Side-chain swaps in an antibody against an AtuA-like protein

The antibody covered a patch of helices, strand and loop on its target, an AtuA-like ferredoxin-fold domain-containing protein, where leucines and alanines lay among charged side chains. All the structures and binding effects described here came from computer prediction, and none was measured in a laboratory.

Target sequence: MSPVEPTLVSPSERSPGQPLDDSVTVPLHRLAHARAGDKGDRLNLALFAYDPDHYALLLEQVTEERVLALFAHRGASRVRRYPMPGLAGMNLVIDDVLQGGVNGALNLDGHGKTLSFLLLDMTIEVK

Starting antibody Fv: VH: QVQLVQSGAEVKKPGASVKVSCKGSGYSFKEWTIHWVRQAPGQRLEWIGEIFPFNGETKYNQKFKGRVTLTVDISASTAYMELSSLRSEDTAVYYCARMSYTPDSRFLAIWGQGTLVTVSS VL: DVVMTQSPLSLPVTPGEPASISCRSSQSVDDSDGDSLLNWYLQKPGQSPQLLIYGASNRASGVPDRFSGSGSGTDFTLKISRVEAEDVGVYYCMQALELPYTFGQGTKVEIK

In silico complex, binder last:
């Protein structure tokens, strides 16, 4: 008997009841990378497209509304997006997600990495 | 055509449990919190709790702590609310709703049709 | 919990006349940026709640401009400039600043 292959990953391709269609959904990390930073209660996520040809798609789909929805459960109150078209990137500033600031948040390194992973698993529809 | 469709009405006896389903369609289900709100006859709307399907994190109104459990099945795009140890006071219409956002606001814009749960001895 | 108090609780109105509903909160529902996390819903007979106003003063998509909201802090008002028959139902304010989110008692608007 052959070894069992890992089944993690690409849920769209593991769903036998779903027919193929014209669009493909992928997680954001397939199209971009992110770096986290912080200042006080504010999280800064810089997002950069691997391929500049995807930048317009990211601007259309990585919206302030969607990002706020992802972080609202952690207390996020506001998201501002600052496009950086010369770098095929954007800066996402997320208020109030790092509660307790410097004094109360000893998990800053872990929170920054965990929160960037949350962003990077956002689904992007590619046509 | 974002929509939430709930399971049908339930009749229960005191002490039983009920599980209401809420299927989301037309949007990326895992990325938006689902909230549960109930309304007893002639009473105000009452927030029960929320679940973030992405990671299953929940927050509950403390009035229901220990009796309510919120869960999701991401593959089915469905949220569930289970309420245990039912009392006659739990007779109500139970709604699911999706929280929507602007940069400066949050609000429940998309509501399910409601599920009547009747608890009678 | 933030207590939301509406007045009046019952509001019979002649069609074409204005209506005004007050909502007061037990503490400010403004966030640190000064934005009021105060929403208004209409529940028509036999229906789910529907959003009318968000952020105290912004009309939701598809809501007629005869509806307007105002206020900040702890004191909010919903106005209907000319009530129509389709406006019958119960109006609720809701604060979305602090958990648990809380609603007012409702104001039943009906044609007299």
């Amino acid at each position: 008997m052959s070894p069992v292959e890992p089944t993690l990953v690409s849920p769209s391709e593991r769903s036998p009841g779903q027919p193929l269609d014209d669009s493909v959904t992928v997680p954001l990390h397939r199209l971009a990378h992110a770096r986290a930073g912080d200042k006080g209660d504010r999280l800064n996520l810089a997002l950069f497209a691997y391929d500049p040809d995807h930048y317009a798609l990211l601007l259309e789909q990585v919206t302030e509304e969607r990002v706020l929805a992802l972080f609202a459960h952690r207390g996020a109150s506001r998201v501002r997006r600052y496009p950086m078209p010369g770098l095929a990137g954007m800066n996402l500033v997320i208020d109030d997600v790092l509660q307790g600031g410097v004094n109360g948040a000893l998990n800053l390194d872990g929170h920054g990495k965990t929160l960037s992973f949350l962003l990077l698993d956002m689904t992007i529809e590619v046509k | 055509q974002v929509q939430l469709v709930q399971s049908g009405a339930e009749v229960k006896k005191p002490g039983a449990s009920v599980k209401v389903s809420c299927k989301g369609s037309g949007y990326s289900f895992k990325e938006w919190t689902i909230h549960w709100v109930r309304q007893a006859p002639g009473q105000r709307l009452e927030w029960i709790g929320e679940i973030f399907p992405f990671n299953g994190e929940t927050k509950y109104n403390q009035k229901f702590k220990g009796r309510v459990t919120l869960t999701v099945d991401i593959s089915a795009s469905t949220a569930y609310m289970e309420l245990s140890s039912l009392r006659s006071e739990d007779t109500a219409v139970y709604y699911c709703a999706r929280m929507s956002y602007t940069p400066d606001s949050r609000f429940l814009a998309i509501w399910g049709q409601g599920t009547l749960v009747t608890v009678s001895s | 919990d933030v207590v939301m108090t509406q007045s009046p609780l019952s509001l019979p109105v002649t069609p074409g006349e204005p209506a005004s509903i007050s909502c007061r909160s037990s503490q400010s529902v403004d966030d640190s940026d000064g934005d009021s996390l105060l929403n208004w819903y209409l529940q028509k007979p036999g229906q789910s709640p529907q959003l009318l106003i968000y952020g105290a003063s912004n009309r939701a998509s598809g809501v007629p401009d005869r509806f307007s909201g105002s206020g900040s802090g702890t004191d909010f008002t919903l106005k209907i400039s000319r009530v129509e028959a389709e406006d019958v139902g119960v109006y609720y304010c809701m604060q979305a600043l602090e958990l648990p989110y809380t609603f007012g008692q409702g104001t039943k608007v009906e044609i007299k």

Antibody residues are labelled VH or VL and numbered sequentially along each chain, while unlabelled residues belong to the target. Each mutant was made from the parent, meaning the best design so far, and compared with it.

The first mutant carried VH Phe52Tyr in CDR-H2, where the phenylalanine ring rested against the target's Leu70 and His73. Predicted affinity decreased sharply, and no reliable binding pose emerged. Tyrosine adds only a hydroxyl, so this spot may have offered neither room nor a hydrogen-bond partner for it.

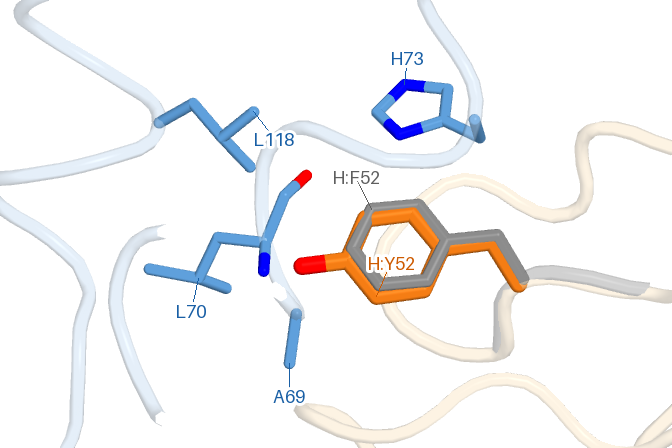
VH Phe52Tyr is overlaid on the parent's pose, with the old side chain gray, the new one orange, and target Ala69, Leu70, His73 and Leu118 blue. Throughout, dashed lines are the polar contacts of just the one model drawn; the text counts only contacts that most of the models share.

VH Glu31Trp replaced a CDR-H1 glutamate that formed a salt bridge with Arg66, lay against Leu70 and Met122, and hydrogen-bonded to the backbone and side chain of Thr123. The swap was predicted to be severely damaging. The antibody could not be placed with confidence, plausibly because a bulky, neutral indole cannot reproduce a carboxylate's charge pairing and hydrogen bonds.

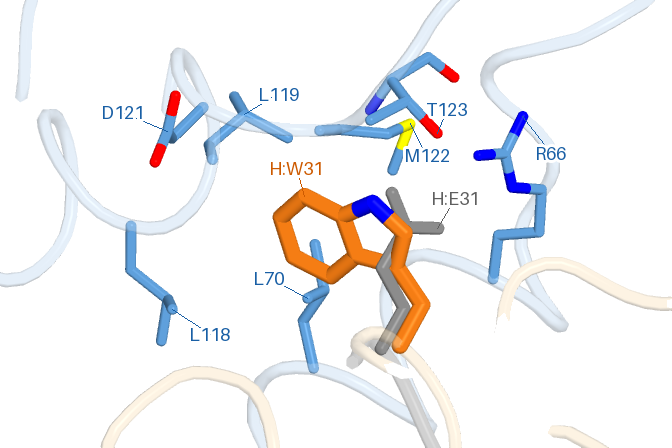
VH Glu31Trp is overlaid on the parent's pose near target Arg66, Leu70, Met122 and Thr123.

In CDR-H3, VH Tyr101Arg exchanged a ring that covered the helical residues Leu68, Ala69 and Ala72. A large decrease in predicted affinity followed, and the pose became uncertain. These nonpolar side chains probably suited an aromatic face much better than a charged group that is costly to remove from water.

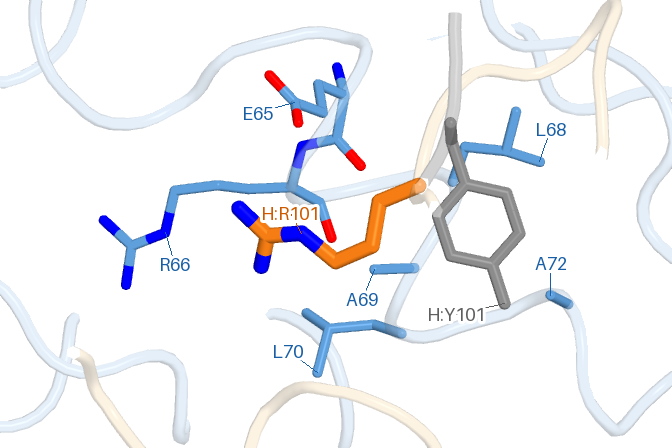
VH Tyr101Arg is overlaid on the parent's pose beside target Leu68, Ala69 and Ala72.

The next mutant combined VH Lys30Arg with VH Glu31Asp. The lysine had paired with Asp121, and the glutamate had engaged Arg66, Thr123 and their neighbors. Together the swaps were predicted to be damaging, with no dependable pose. Both charges were preserved, which suggests that reach and shape mattered, although neither swap could be blamed individually.

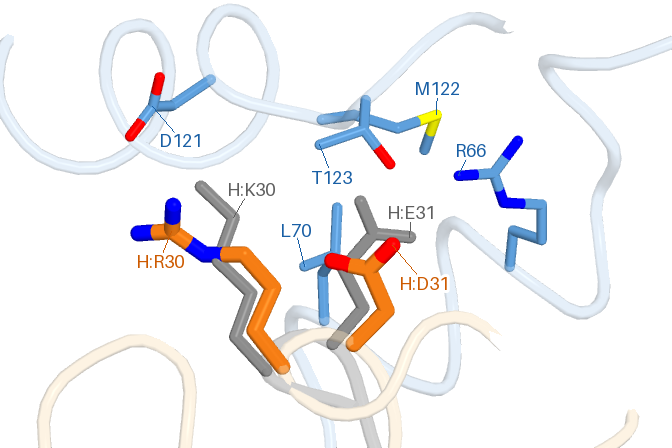
VH Lys30Arg and VH Glu31Asp are overlaid on the parent's pose near target Arg66, Asp121 and Thr123.

VH Phe52Trp put a different aromatic in place of the ring lying against Leu70 and His73. Predicted affinity decreased steeply, and the binding geometry was unresolved. Tyrosine and tryptophan are both larger than phenylalanine and both carry a polar group, so a snug, nonpolar site would account for both results.

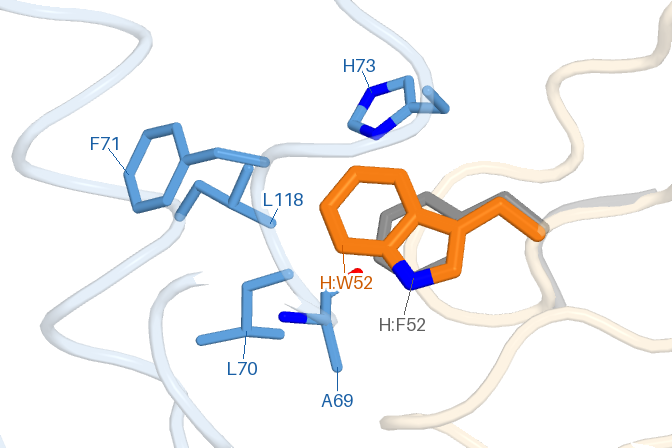
VH Phe52Trp is overlaid on the parent's pose among target Leu70, Phe71, His73 and Leu118.

VH Asp104Ser removed a negative charge from CDR-H3, at a position that only grazed Arg78. This swap was predicted to be advantageous, and the mutant became the parent. The serine had no consistent target contact, but the antibody shifted and VH Asn55 gained a hydrogen bond to His73. The benefit may therefore have been indirect, arising from how the whole antibody settled.

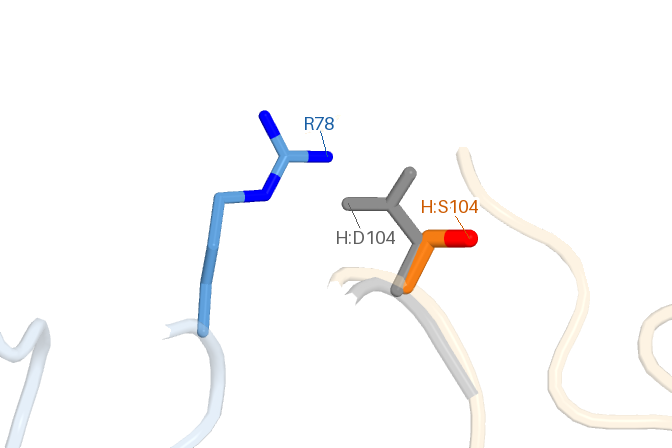
VH Asp104Ser is shown beside target Arg78.

VH Arg98Gly and VL Asp33Lys were then introduced together. The arginine had brushed Glu65, while the aspartate, in CDR-L1, had formed a salt bridge with Arg78. The pair was predicted to be highly damaging and gave no trustworthy pose. Lysine could have repelled Arg78, and glycine could have loosened the base of CDR-H3, but their effects were not separated.

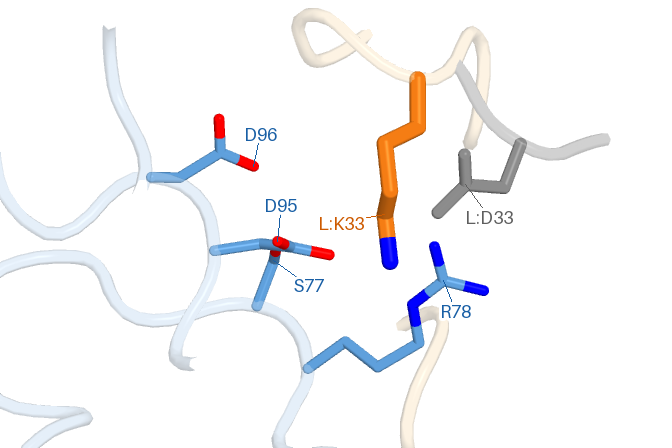
VL Asp33Lys is shown with target Ser77, Arg78, Asp95 and Asp96.

VH Pro103Gly changed a CDR-H3 proline that made glancing contact with Glu64, Ser77 and Arg78. Predicted affinity increased greatly, and the swap was carried forward. The glycine itself only skimmed Leu68, Ser77 and Arg78, but neighboring VH Ser104 now hydrogen-bonded to Arg78. Proline restricts the backbone whereas glycine frees it, so the loop probably reached a shape that fitted the target better.

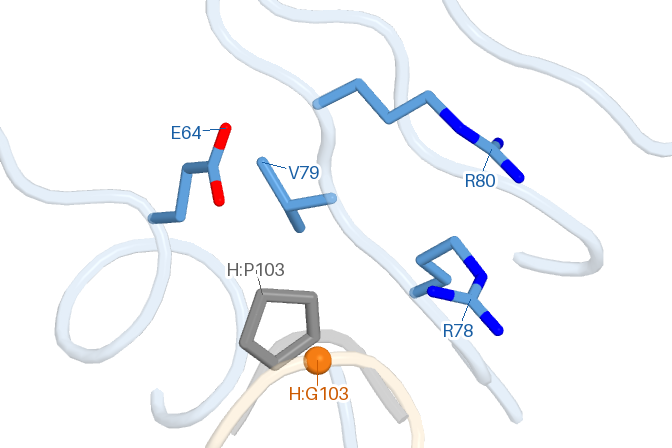
VH Pro103Gly is shown near target Glu64, Arg78, Val79 and Arg80.

Another mutant paired VH Ser28Ala with VH Phe54Gln. The CDR-H1 serine had hydrogen-bonded to Thr123, and the CDR-H2 phenylalanine had nestled against Leu70, Leu118 and Asp121. The combination was predicted to be advantageous, so both swaps entered the parent. Each new side chain touched the old partners only lightly. In a shifted pose, however, VH Glu57 leaned on His73 as it had at the start, VH Arg106 hydrogen-bonded to the Ala76 backbone, and VL Asp33 gained a salt bridge with Arg80. These contacts may have outweighed the local losses, though neither swap could be credited alone.

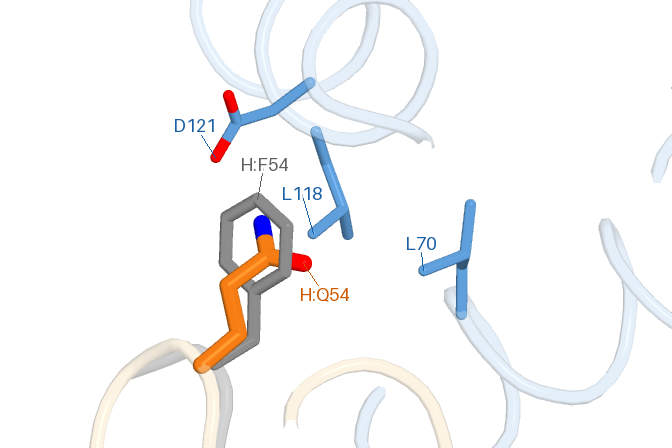
VH Phe54Gln is shown near target Leu70, Leu118 and Asp121, with the old antibody overlaid on the new pose.

VH Ala109Gly took a methyl group from a CDR-H3 residue that just reached Leu8. The swap was predicted to be tolerated, without clear gain, and the parent was retained. The pose moved and the glycine made no lasting target contact, suggesting that the methyl had contributed little.

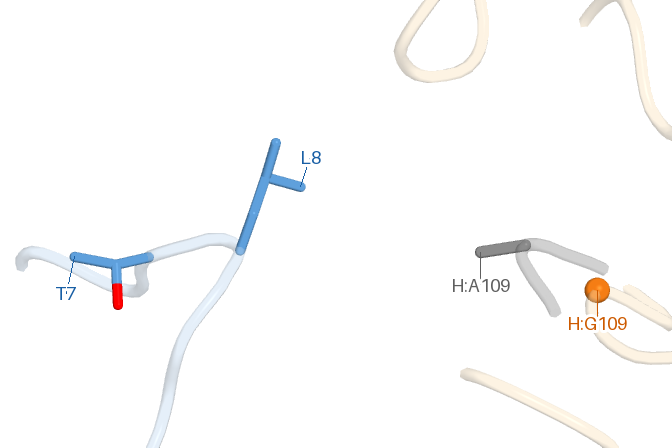
VH Ala109Gly is shown beside target Thr7 and Leu8.

VH Gly103Leu placed a branched side chain where glycine had skimmed Leu68, Ser77 and Arg78. Predicted affinity decreased markedly. Leucine made only faint contact with Glu64, Ser77, Arg78 and Val79, and the antibody shifted. The hydrogen bonds from VH Ser104 to Arg78 and from VH Arg106 to Ala76 disappeared, as did the salt bridge from VL Asp33 to Arg80. With both proline and leucine far behind glycine, this position appeared to need minimal bulk, backbone freedom or both.

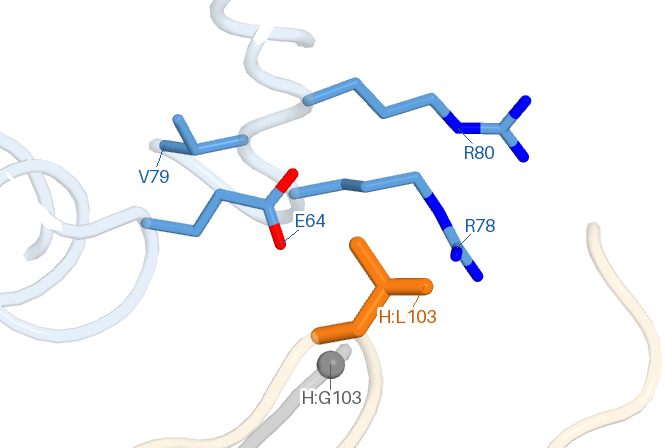
VH Gly103Leu is shown near target Glu64, Arg78, Val79 and Arg80.

In CDR-H1, VH Gly26Asn altered a residue with no regular target partner. Predicted affinity was essentially unchanged, and the swap was not kept. Although the pose shifted, the asparagine found no partner either, consistent with a position outside the working interface.

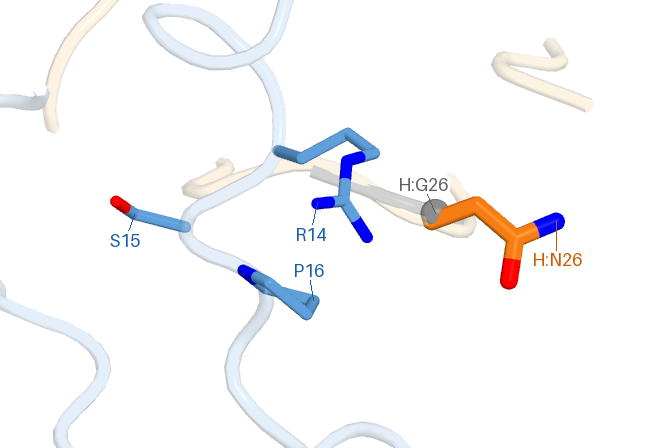
VH Gly26Asn is shown with target Arg14, Ser15 and Pro16.

VL Tyr54Trp enlarged a framework aromatic that had no persistent contact with the target. The change was predicted to be neutral, leaving the parent in place. Tryptophan also failed to engage the target, which probably explains the result. VH Gln54 gained a hydrogen bond to Asp121, but an added bond need not help when it merely replaces bonds to water.

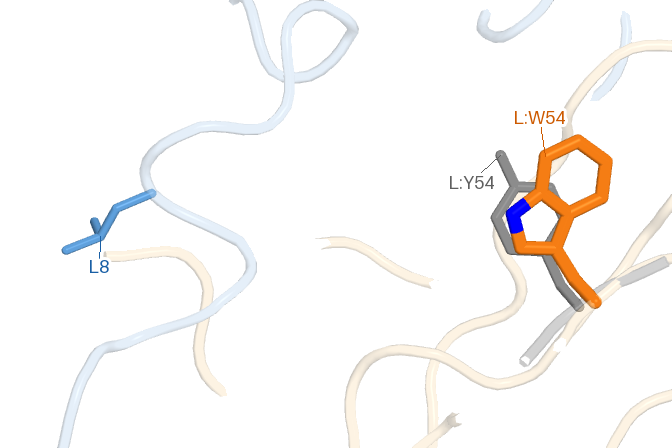
VL Tyr54Trp is shown with target Leu8.

VL Ser61Arg brought a positive charge into CDR-L2, where serine had lightly touched Pro6 and Thr7. Predicted affinity stayed about level, so the parent remained. The pose shifted and the arginine formed no stable target contact, perhaps because it could extend into solvent.

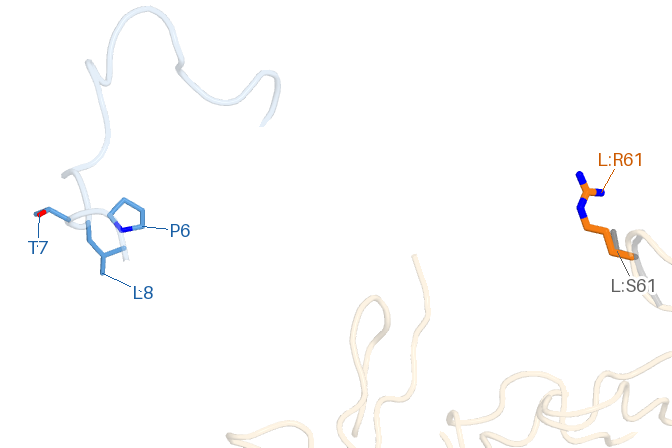
VL Ser61Arg is shown near target Pro6, Thr7 and Leu8.

VH Arg106Tyr replaced the CDR-H3 arginine that hydrogen-bonded to the backbone of Ala76. This was predicted to be strongly damaging. Tyrosine kept a hydrogen bond to that backbone and settled against Ala72, and VH Gln54 bonded to Asp121, but the pose shifted and VL Asp33 lost its salt bridge with Arg80. That loss may have contributed, although the contacts alone did not explain so large a decline.

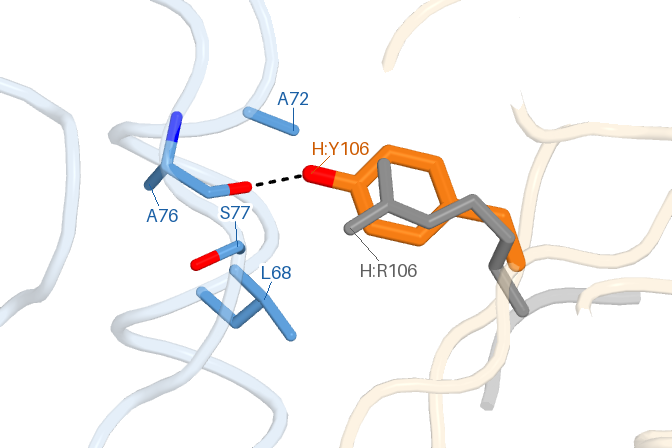
VH Arg106Tyr is shown with target Leu68, Ala72, Ala76 and Ser77.

The best design overall carried VH Ser28Ala, VH Phe54Gln, VH Pro103Gly and VH Asp104Ser, with VL unchanged. Its interface was modelled with confidence, and its predicted affinity was far above that of the starting antibody.

Final antibody Fv: VH: QVQLVQSGAEVKKPGASVKVSCKGSGYAFKEWTIHWVRQAPGQRLEWIGEIFPQNGETKYNQKFKGRVTLTVDISASTAYMELSSLRSEDTAVYYCARMSYTGSSRFLAIWGQGTLVTVSS VL: DVVMTQSPLSLPVTPGEPASISCRSSQSVDDSDGDSLLNWYLQKPGQSPQLLIYGASNRASGVPDRFSGSGSGTDFTLKISRVEAEDVGVYYCMQALELPYTFGQGTKVEIK

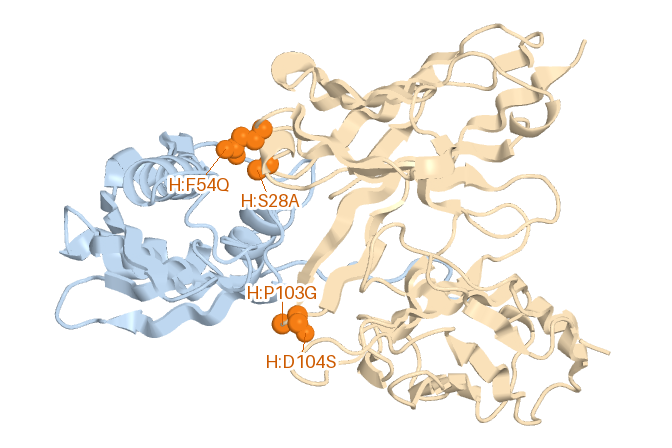
The final complex is shown with the target pale blue, the antibody pale orange, and the side chains that differ from the start as orange spheres.

Against this target, the predictions favored well-fitted aromatics over the nonpolar patch: VH Phe52 against Leu70, His73 and Leu118, and VH Tyr101 across Leu68, Ala69 and Ala72. Beside them, they favored VH Glu31 to pair with Arg66 and hydrogen-bond to Thr123, and an acidic CDR-L1, with VL Asp33 bridging Arg78 and Arg80. Supporting contacts, none tested in isolation, linked VL Asp35 to Arg78, VH Trp32 and VH Arg98 to Glu13, and VH Lys30 to the Asp121 backbone.

In CDR-H3, the predictions preferred glycine at VH 103, serine over aspartate at VH 104, and arginine over tyrosine at VH 106. Alanine at VH 28 and glutamine at VH 54 were favored as a pair, while the peripheral swaps at VH 26, VH 109, VL 54 and VL 61 made little difference. The changes to avoid, by these predictions, were larger rings at VH 52, tryptophan at VH 31, arginine at VH 101, a rigid or bulky residue at VH 103 and, less certainly, a positive charge at VL 33 facing the target's arginines.